# Nanobody recognition of a 4,5-dioxygenase

The target was the 4,5-dioxygenase from *Bacterioplanes sanyensis*.

Target sequence: MIREDFHAHVYFDLEAIDTARQVNQQAIEQLACARISTLREREVGPHTKPMFEVVFATENREHVVQWLEQNRQGLSVLVHPVTDDDYLAHTDGAVWLGQPLALKLETLR

Starting nanobody, numbered sequentially like the target: EVQLVESGGGLVQAGGSLRLSCVASGIGSSLANMAWYRQPPGNERDWVATINPGLTNYADSVKGRFTVSRDNAKNTLYLQMNSLEPEDTATYYCWDIARGIWGQGTLVTVSS

Predicted structure:
């Protein structure tokens, strides 16, 4: 069972969905320490682009973040802790790989 | 309210260097998650760099030539631009990612 200490969101535009599918499949094959979602082809919650989610435990954070840095193929990634303060987790608690996105922060609390 | 003010732009010859500053002010200001963007004349804003605690990403077009640093005591983010090319001509903006706040921009013109 994978503890849900962190989420990473891998964003894509629908025009780049083939790249997103490739990155998603590679994550399923290579990140055994993480739970990898299917592609969400519409905006969900605070997220302003389609994305898929990578869930992992704290002890695997360095490995997962390094993997995403090397394998995201230019897609933007938000990495945030899962805590009681979602607003803080998505703001000062966040790490962005690549180009950051505006978030719908009003949806967080 | 948080405000961002860029400065340090100007006219420079190709091959030259410039250092841009982005000073953050106001209650709640933070340099934790910042970005640099640039807007060439008549074009859309292009991403240049993303700055996180301990981790910085650069657009491929500027890797090896541009470096971000910060001085938390001065609440200032820097963009050091070396080996400038005419295609680097743009208005440069800093962006507070979390708060969605842009600075007013500083113009960089690179001549041949």
């Amino acid at each position: 069972m994978i503890r849900e200490d962190f989420h990473a969101h891998v964003y894509f535009d629908l025009e780049a969905i083939d790249t997103a599918r490739q990155v998603n499949q590679q994550a399923i094959e290579q990140l055994a320490c993480a739970r990898i979602s299917t592609l969400r082809e519409r905006e969900v919650g605070p997220h302003t682009k389609p994305m898929f989610e990578v869930v992992f435990a704290t002890e695997n954070r360095e490995h997962v973040v390094q993997w995403l840095e090397q394998n995201r193929q230019g897609l933007s990634v938000l990495v945030h802790p899962v805590t009681d303060d979602d607003y803080l987790a998505h703001t000062d608690g966040a790490v962005w790989l690549g180009q950051p996105l505006a978030l719908k922060l009003e949806t967080l609390r | 309210e948080v405000q961002l003010v860029e400065s340090g732009g100007g006219l420079v010859q190709a091959g030259g260097s410039l250092r841009l500053s982005c000073v953050a002010s106001g209650i709640g200001s933070s340099l934790a998650n910042m970005a640099w963007y640039r807007q060439p004349p008549g074009n859309e804003r292009d991403w240049v760099a993303t700055i996180n605690p301990g981790l910085t990403n650069y657009a491929d077009s500027v890797k090896g030539r541009f470096t971000v640093s910060r001085d938390n005591a001065k609440n200032t983010l820097y963009l050091q631009m070396n080996s400038l090319e005419p295609e680097d001509t743009a208005t440069y903006y800093c962006w507070d990612i979390a708060r969605g706040i842009w600075g007013q921009g500083t113009l960089v013109t690179v001549s041949s």

All structures and binding outcomes here were computed, and none was measured experimentally.

## 1. N52T/A98P

N52T/A98P left predicted binding essentially unchanged, and the starting design was retained. In the binder's CDR2, threonine kept N52's hydrogen bond to the backbone of target W96 and its contact with V95, but no longer packed against W96. In CDR3, proline rested on target T91 as alanine had. Small gains and losses elsewhere may have offset one another.

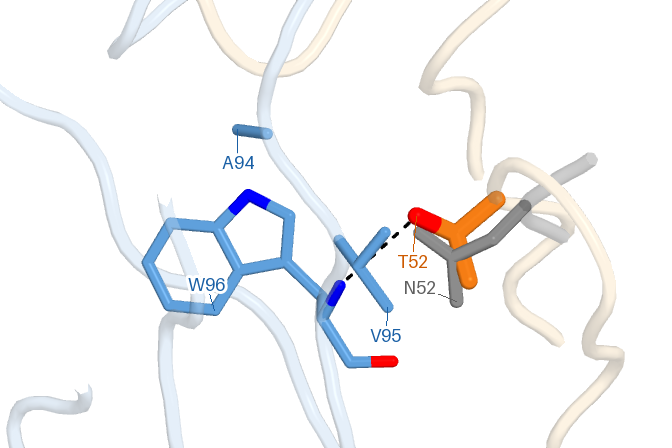
N52T beside target A94, V95 and W96, with the old side chain gray, the new one orange and target residues blue. Here and below, any dashes link polar atoms that lie close in one sampled model; the text goes by what most predictions agree on, which may be fewer bonds.

## 2. T50I/L55R

With T50I/L55R in CDR2, predicted affinity was far lower, and no reliable complex emerged. Binder T50 had hydrogen-bonded to the backbone of target G98 and lain against P100, while binder L55 had contacted target E69 and L97. Isoleucine lacks threonine's hydroxyl and arginine puts charge in place of a hydrophobic group, so either could have been responsible.

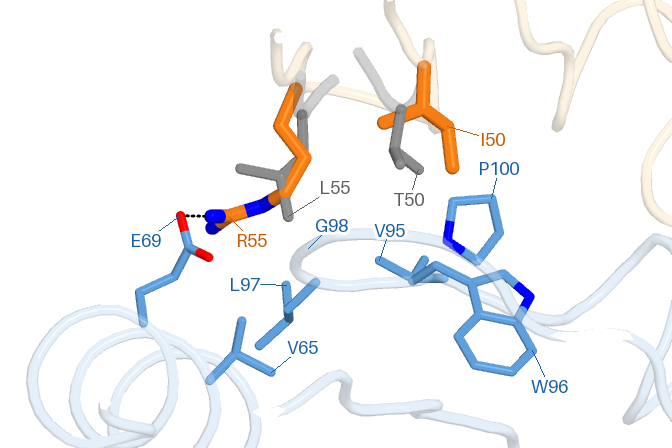
T50I/L55R with target E69, L97, G98 and P100.

## 3. R99H

The CDR3 substitution R99H was predicted to be tolerated, but brought no gain and was not kept. Arginine had formed a salt bridge with target D92, whereas the shorter, mostly neutral histidine made no persistent contact. The salt bridge thus appeared dispensable in this design.

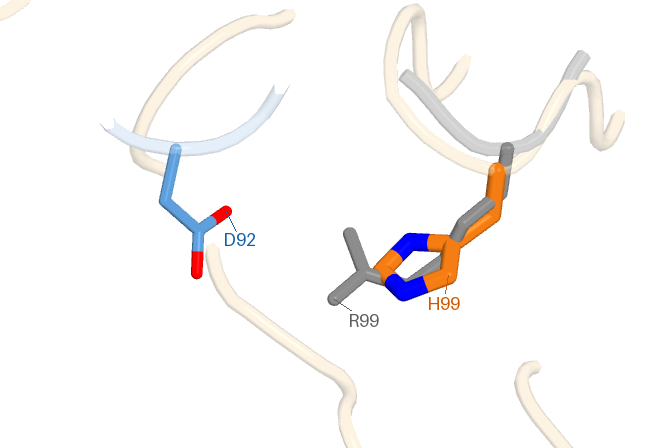
R99H beside target D92.

## 4. A98S

A98S improved predicted binding and became the best design so far. Serine preserved alanine's packing against target T91 and added a hydrogen bond to D92. The hydroxyl probably helped by giving the carboxylate a partner with little added bulk.

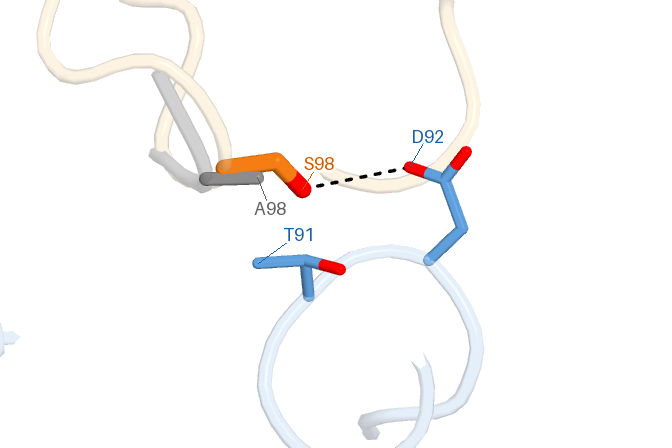
A98S with target T91 and D92.

## 5. S30T/N52P

S30T/N52P scored far below the A98S design, and its binding mode was uncertain. Binder S30, in CDR1, had made no lasting contact, but N52 had bonded to the backbone of target W96. Proline cannot donate a hydrogen bond and constrains the loop, making it the likelier cause, though it was not tested alone.

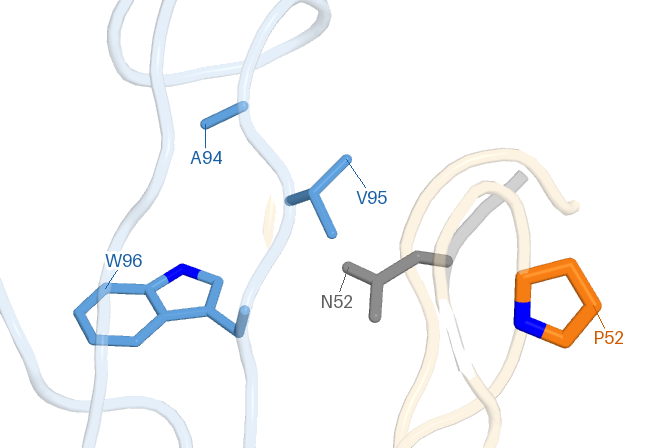
N52P near target A94, V95 and W96.

## 6. N57A

N57A was expected to hurt binding. This CDR2 asparagine had packed against target L97 and G98 and hydrogen-bonded to the G98 backbone. Alanine only grazed G98, and a new contact between binder framework residue W47 and target P100 did not compensate. Both the reach and the polarity of the amide seemed useful.

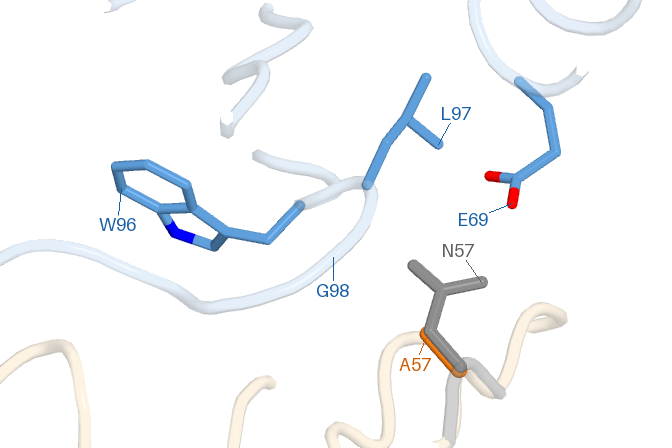
N57A with target E69, W96, L97 and G98.

## 7. S30Y/N52I

S30Y/N52I was predicted to be severely damaging, leaving no dependable pose. Tyrosine added bulk at a binder position with no stable contact, and isoleucine removed the polar side chain facing the backbone of target W96. Since the similarly branched threonine had been tolerated at 52, lost polarity was a plausible cause, but the tyrosine could also have contributed.

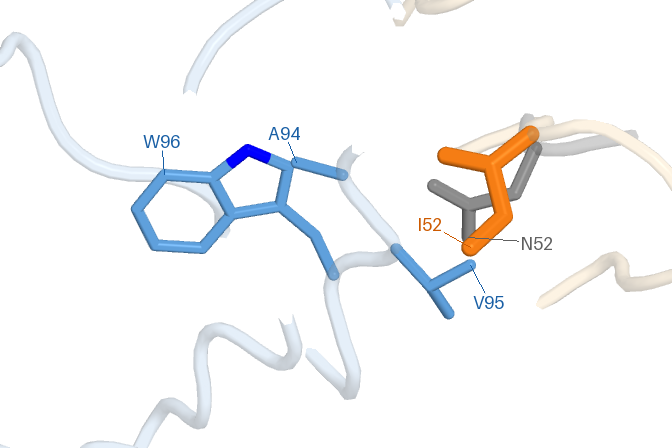
N52I laid onto the earlier design's pose, beside target A94, V95 and W96.

## 8. T50S/S98G

Predicted binding was greatly reduced by T50S/S98G, and the binder could not be placed with confidence. Serine kept the hydroxyl at binder position 50 but lacked the methyl group that may have fitted against target P100. Glycine removed the side chain that had engaged target T91 and D92. The separate costs could not be resolved.

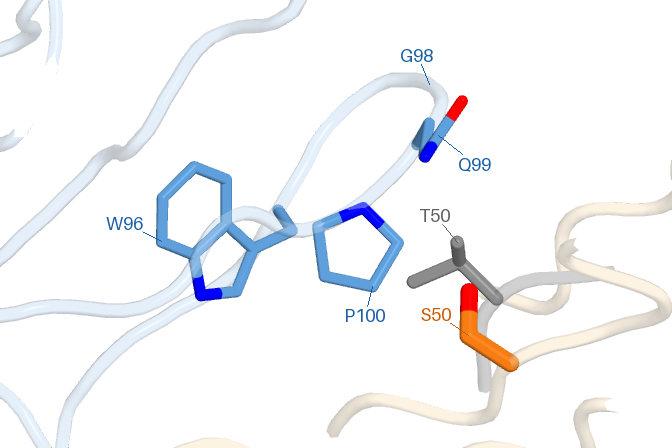
T50S with target W96, G98, Q99 and P100.

## 9. L55Y/N57I

L55Y/N57I scored below the best design so far. Tyrosine kept leucine's contact with target L97, and also packed against and hydrogen-bonded to E69. Isoleucine still lay against target L97 and G98 but lost the bond to the G98 backbone. Together with N57A, this suggested that packing could not replace that bond.

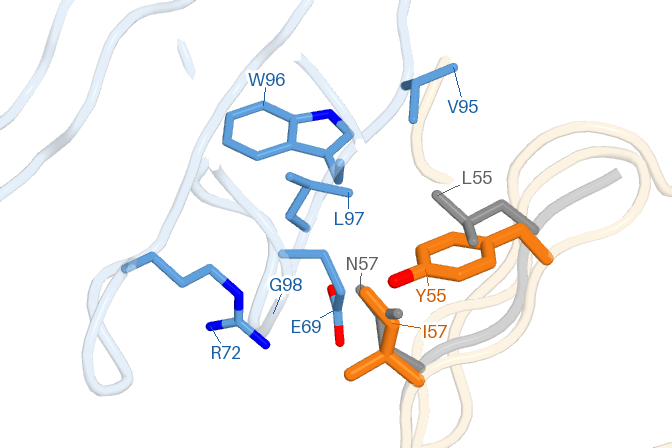
L55Y/N57I with target E69, R72, L97 and G98.

## 10. I97V/G100E

I97V/G100E in CDR3 was predicted to be advantageous and was carried forward. The smaller valine retained isoleucine's packing against target W96 and P100. Glutamate reached lightly to target A102, L103 and L105, where glycine had made no consistent contact, and binder S98 gained a hydrogen bond to the backbone of target D92. The benefit could have come from a better fit, a wider interface or both.

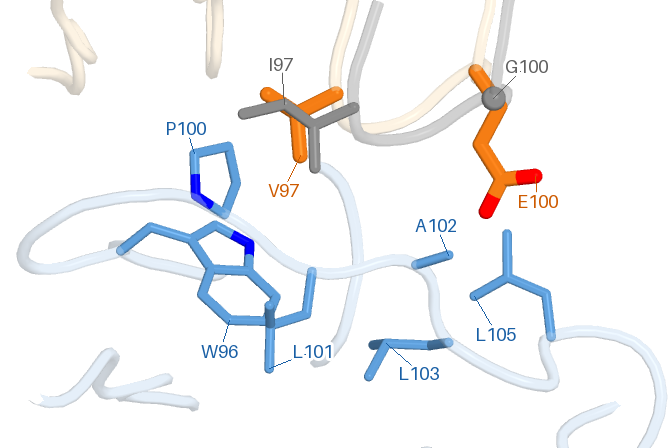
I97V/G100E with target W96, P100, A102, L103 and L105.

## 11. N52E/L55N

For N52E/L55N, predicted affinity was much lower than for the new best design, with no credible pose. Glutamate replaced the neutral amide facing the backbone of target W96 with a longer, charged group. Asparagine removed the hydrophobic partner of target L97. Either change could have disrupted the fit of CDR2.

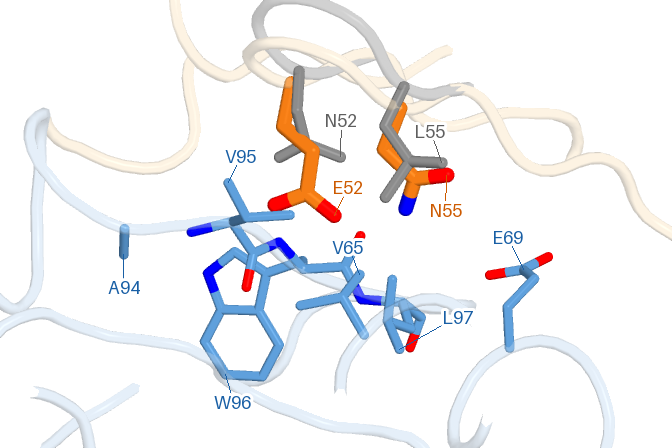
N52E/L55N laid onto the earlier design's pose, near target V95, W96 and L97.

## 12. N33H

N33H in CDR1 reduced predicted binding. Histidine preserved the hydrogen bond to the backbone of target A94 and added packing against D92, while binder E100 settled against target A102. However, binder A32 lost contact with target D92, and binder S98 lost its bond to that residue's backbone. The larger ring may have crowded its neighbors.

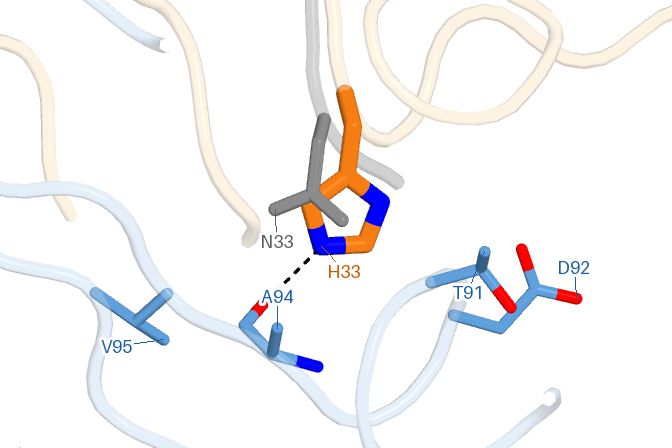
N33H with target T91, D92, A94 and V95.

## 13. A32I/G54L

A32I/G54L was expected to help, and it became the best design so far. In CDR1, isoleucine packed against target D92 as alanine had. In CDR2, leucine reached target V95, whereas glycine had had no regular partner.

Elsewhere, binder Y37 gained a hydrogen bond to the backbone of target P100, and binder W95 gained packing against target L101 and A102. Binder N57 lost contact with target L97, and binder S98 no longer bonded to the target's D92 backbone. Added hydrophobic contact probably helped, though neither substitution could be credited alone.

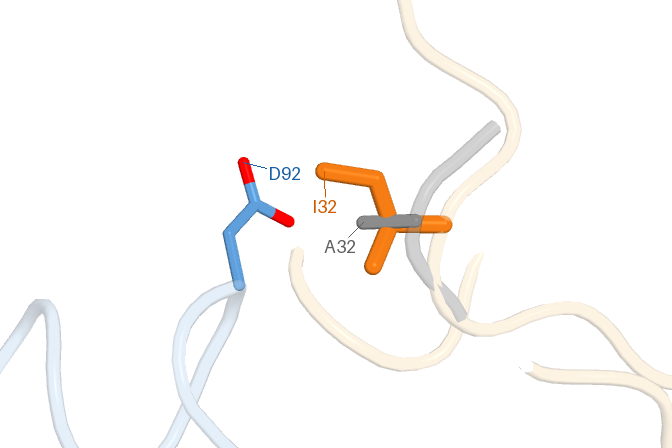
A32I beside target D92.

## 14. N33E/N57I

N33E/N57I scored far below that design and yielded no trustworthy complex. Binder N33 had hydrogen-bonded to the backbone of target T91 and A94, and binder N57 to target E69 and the G98 backbone. Neither new side chain is normally a hydrogen-bond donor, and glutamate may also have been repelled by target D92.

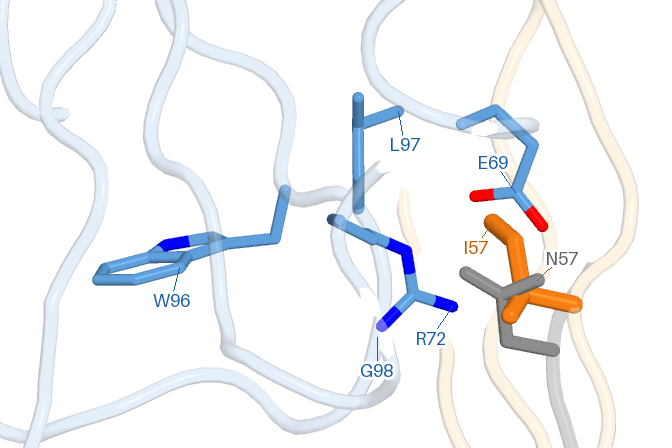
N57I with target E69, R72, L97 and G98.

## 15. S30Y/V97L

Predicted binding fell sharply with S30Y/V97L. Tyrosine lost serine's faint contact with target D92, and leucine kept valine's packing against target P100 but not W96. Binder A35 lost contact with target P100, and binder Y37 lost its hydrogen bonds to target Q99 and P100, although binder N57 and S98 recovered earlier contacts. Leucine's different branching may have shifted the interface, but a role for tyrosine could not be excluded.

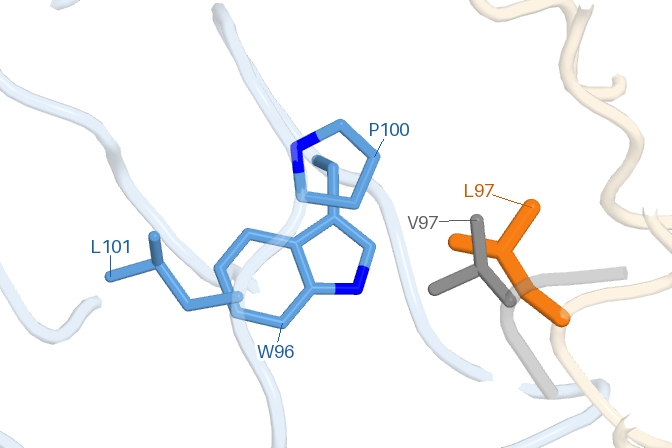
V97L with target W96, P100 and L101.

## 16. R99K/E100M

R99K/E100M was predicted to be highly damaging. Lysine only brushed target D92, where arginine had formed a salt bridge. Methionine kept glutamate's packing against target A102 and L105 but lost its hydrogen bond to the L103 backbone, and binder W95 lost contact with target L101 and A102. The earlier tolerance of R99H pointed toward position 100 as the cause, although that result came from a different background.

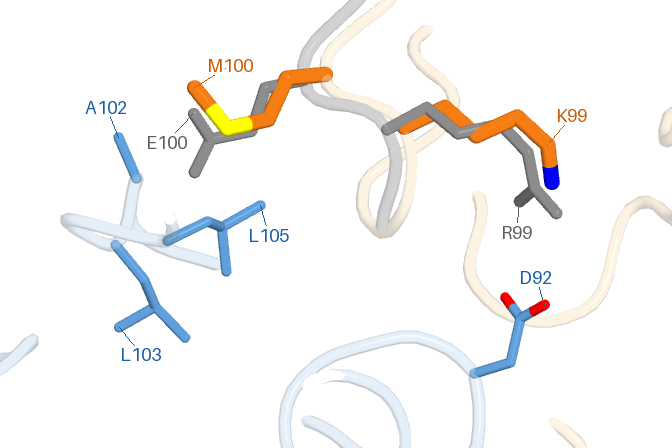
R99K/E100M with target D92, A102, L103 and L105.

## 17. N57K/V97I

N57K/V97I gave far lower predicted affinity and no well-defined pose. Isoleucine had packed against target W96 and P100 in earlier designs, so lysine was the more likely cause. Despite a charge complementary to target E69, it may have been too long to reproduce asparagine's bonding to E69 and the G98 backbone.

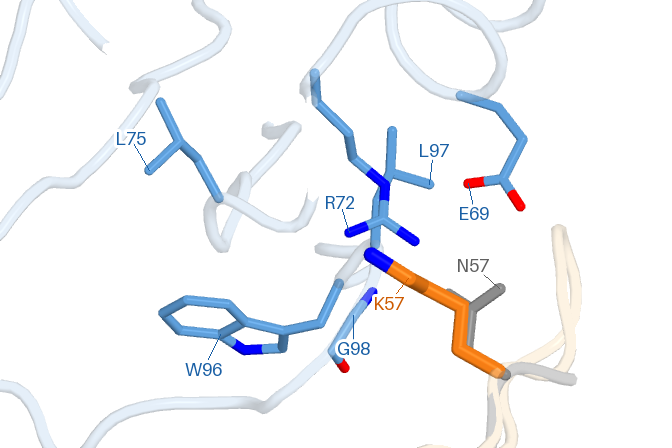
N57K laid onto the earlier design's pose, near target E69, R72, L97 and G98.

## What the predictions favored

The best design overall was variant 13, carrying A32I/G54L/I97V/A98S/G100E. It scored far above the starting design, with a confidently modelled interface.

Final sequence: EVQLVESGGGLVQAGGSLRLSCVASGIGSSLINMAWYRQPPGNERDWVATINPLLTNYADSVKGRFTVSRDNAKNTLYLQMNSLEPEDTATYYCWDVSREIWGQGTLVTVSS

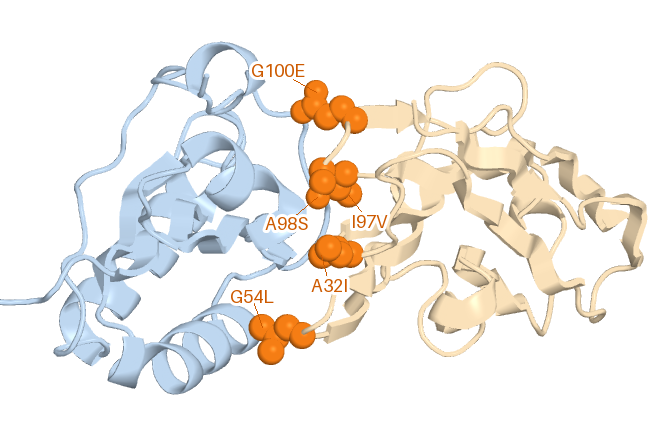
The final complex, with the target pale blue, the binder pale orange and side chains that differ from the start as orange spheres.

The predictions favored compact polar side chains along the target's exposed backbone. Binder N33 bonded to target T91 and A94, binder N52 to target W96, and binder T50 and N57 to target G98. Threonine was tolerated at binder position 52, but every variant that replaced N33, T50 or N57 fared worse.

Hydrophobic packing surrounded these bonds. Binder L54 and L55 covered target V95 and L97, binder V97 met target W96 and P100, and binder W95 lay against target P100 to A102. From the binder's framework, W47 packed against target G98 and Q99, and Y37 bonded to target Q99 and P100.

At the edges, target D92 was best served by a small hydroxyl at binder position 98, with I32 packing alongside and R99 forming a salt bridge that had been dispensable early on. Binder E100 combined packing with a bond to the target's L103 backbone.

The predictions argued against charged or purely nonpolar side chains at the binder's backbone-reading positions 33, 50, 52 and 57, and against trading a backbone hydrogen bond for packing alone, although much of that evidence came from paired substitutions.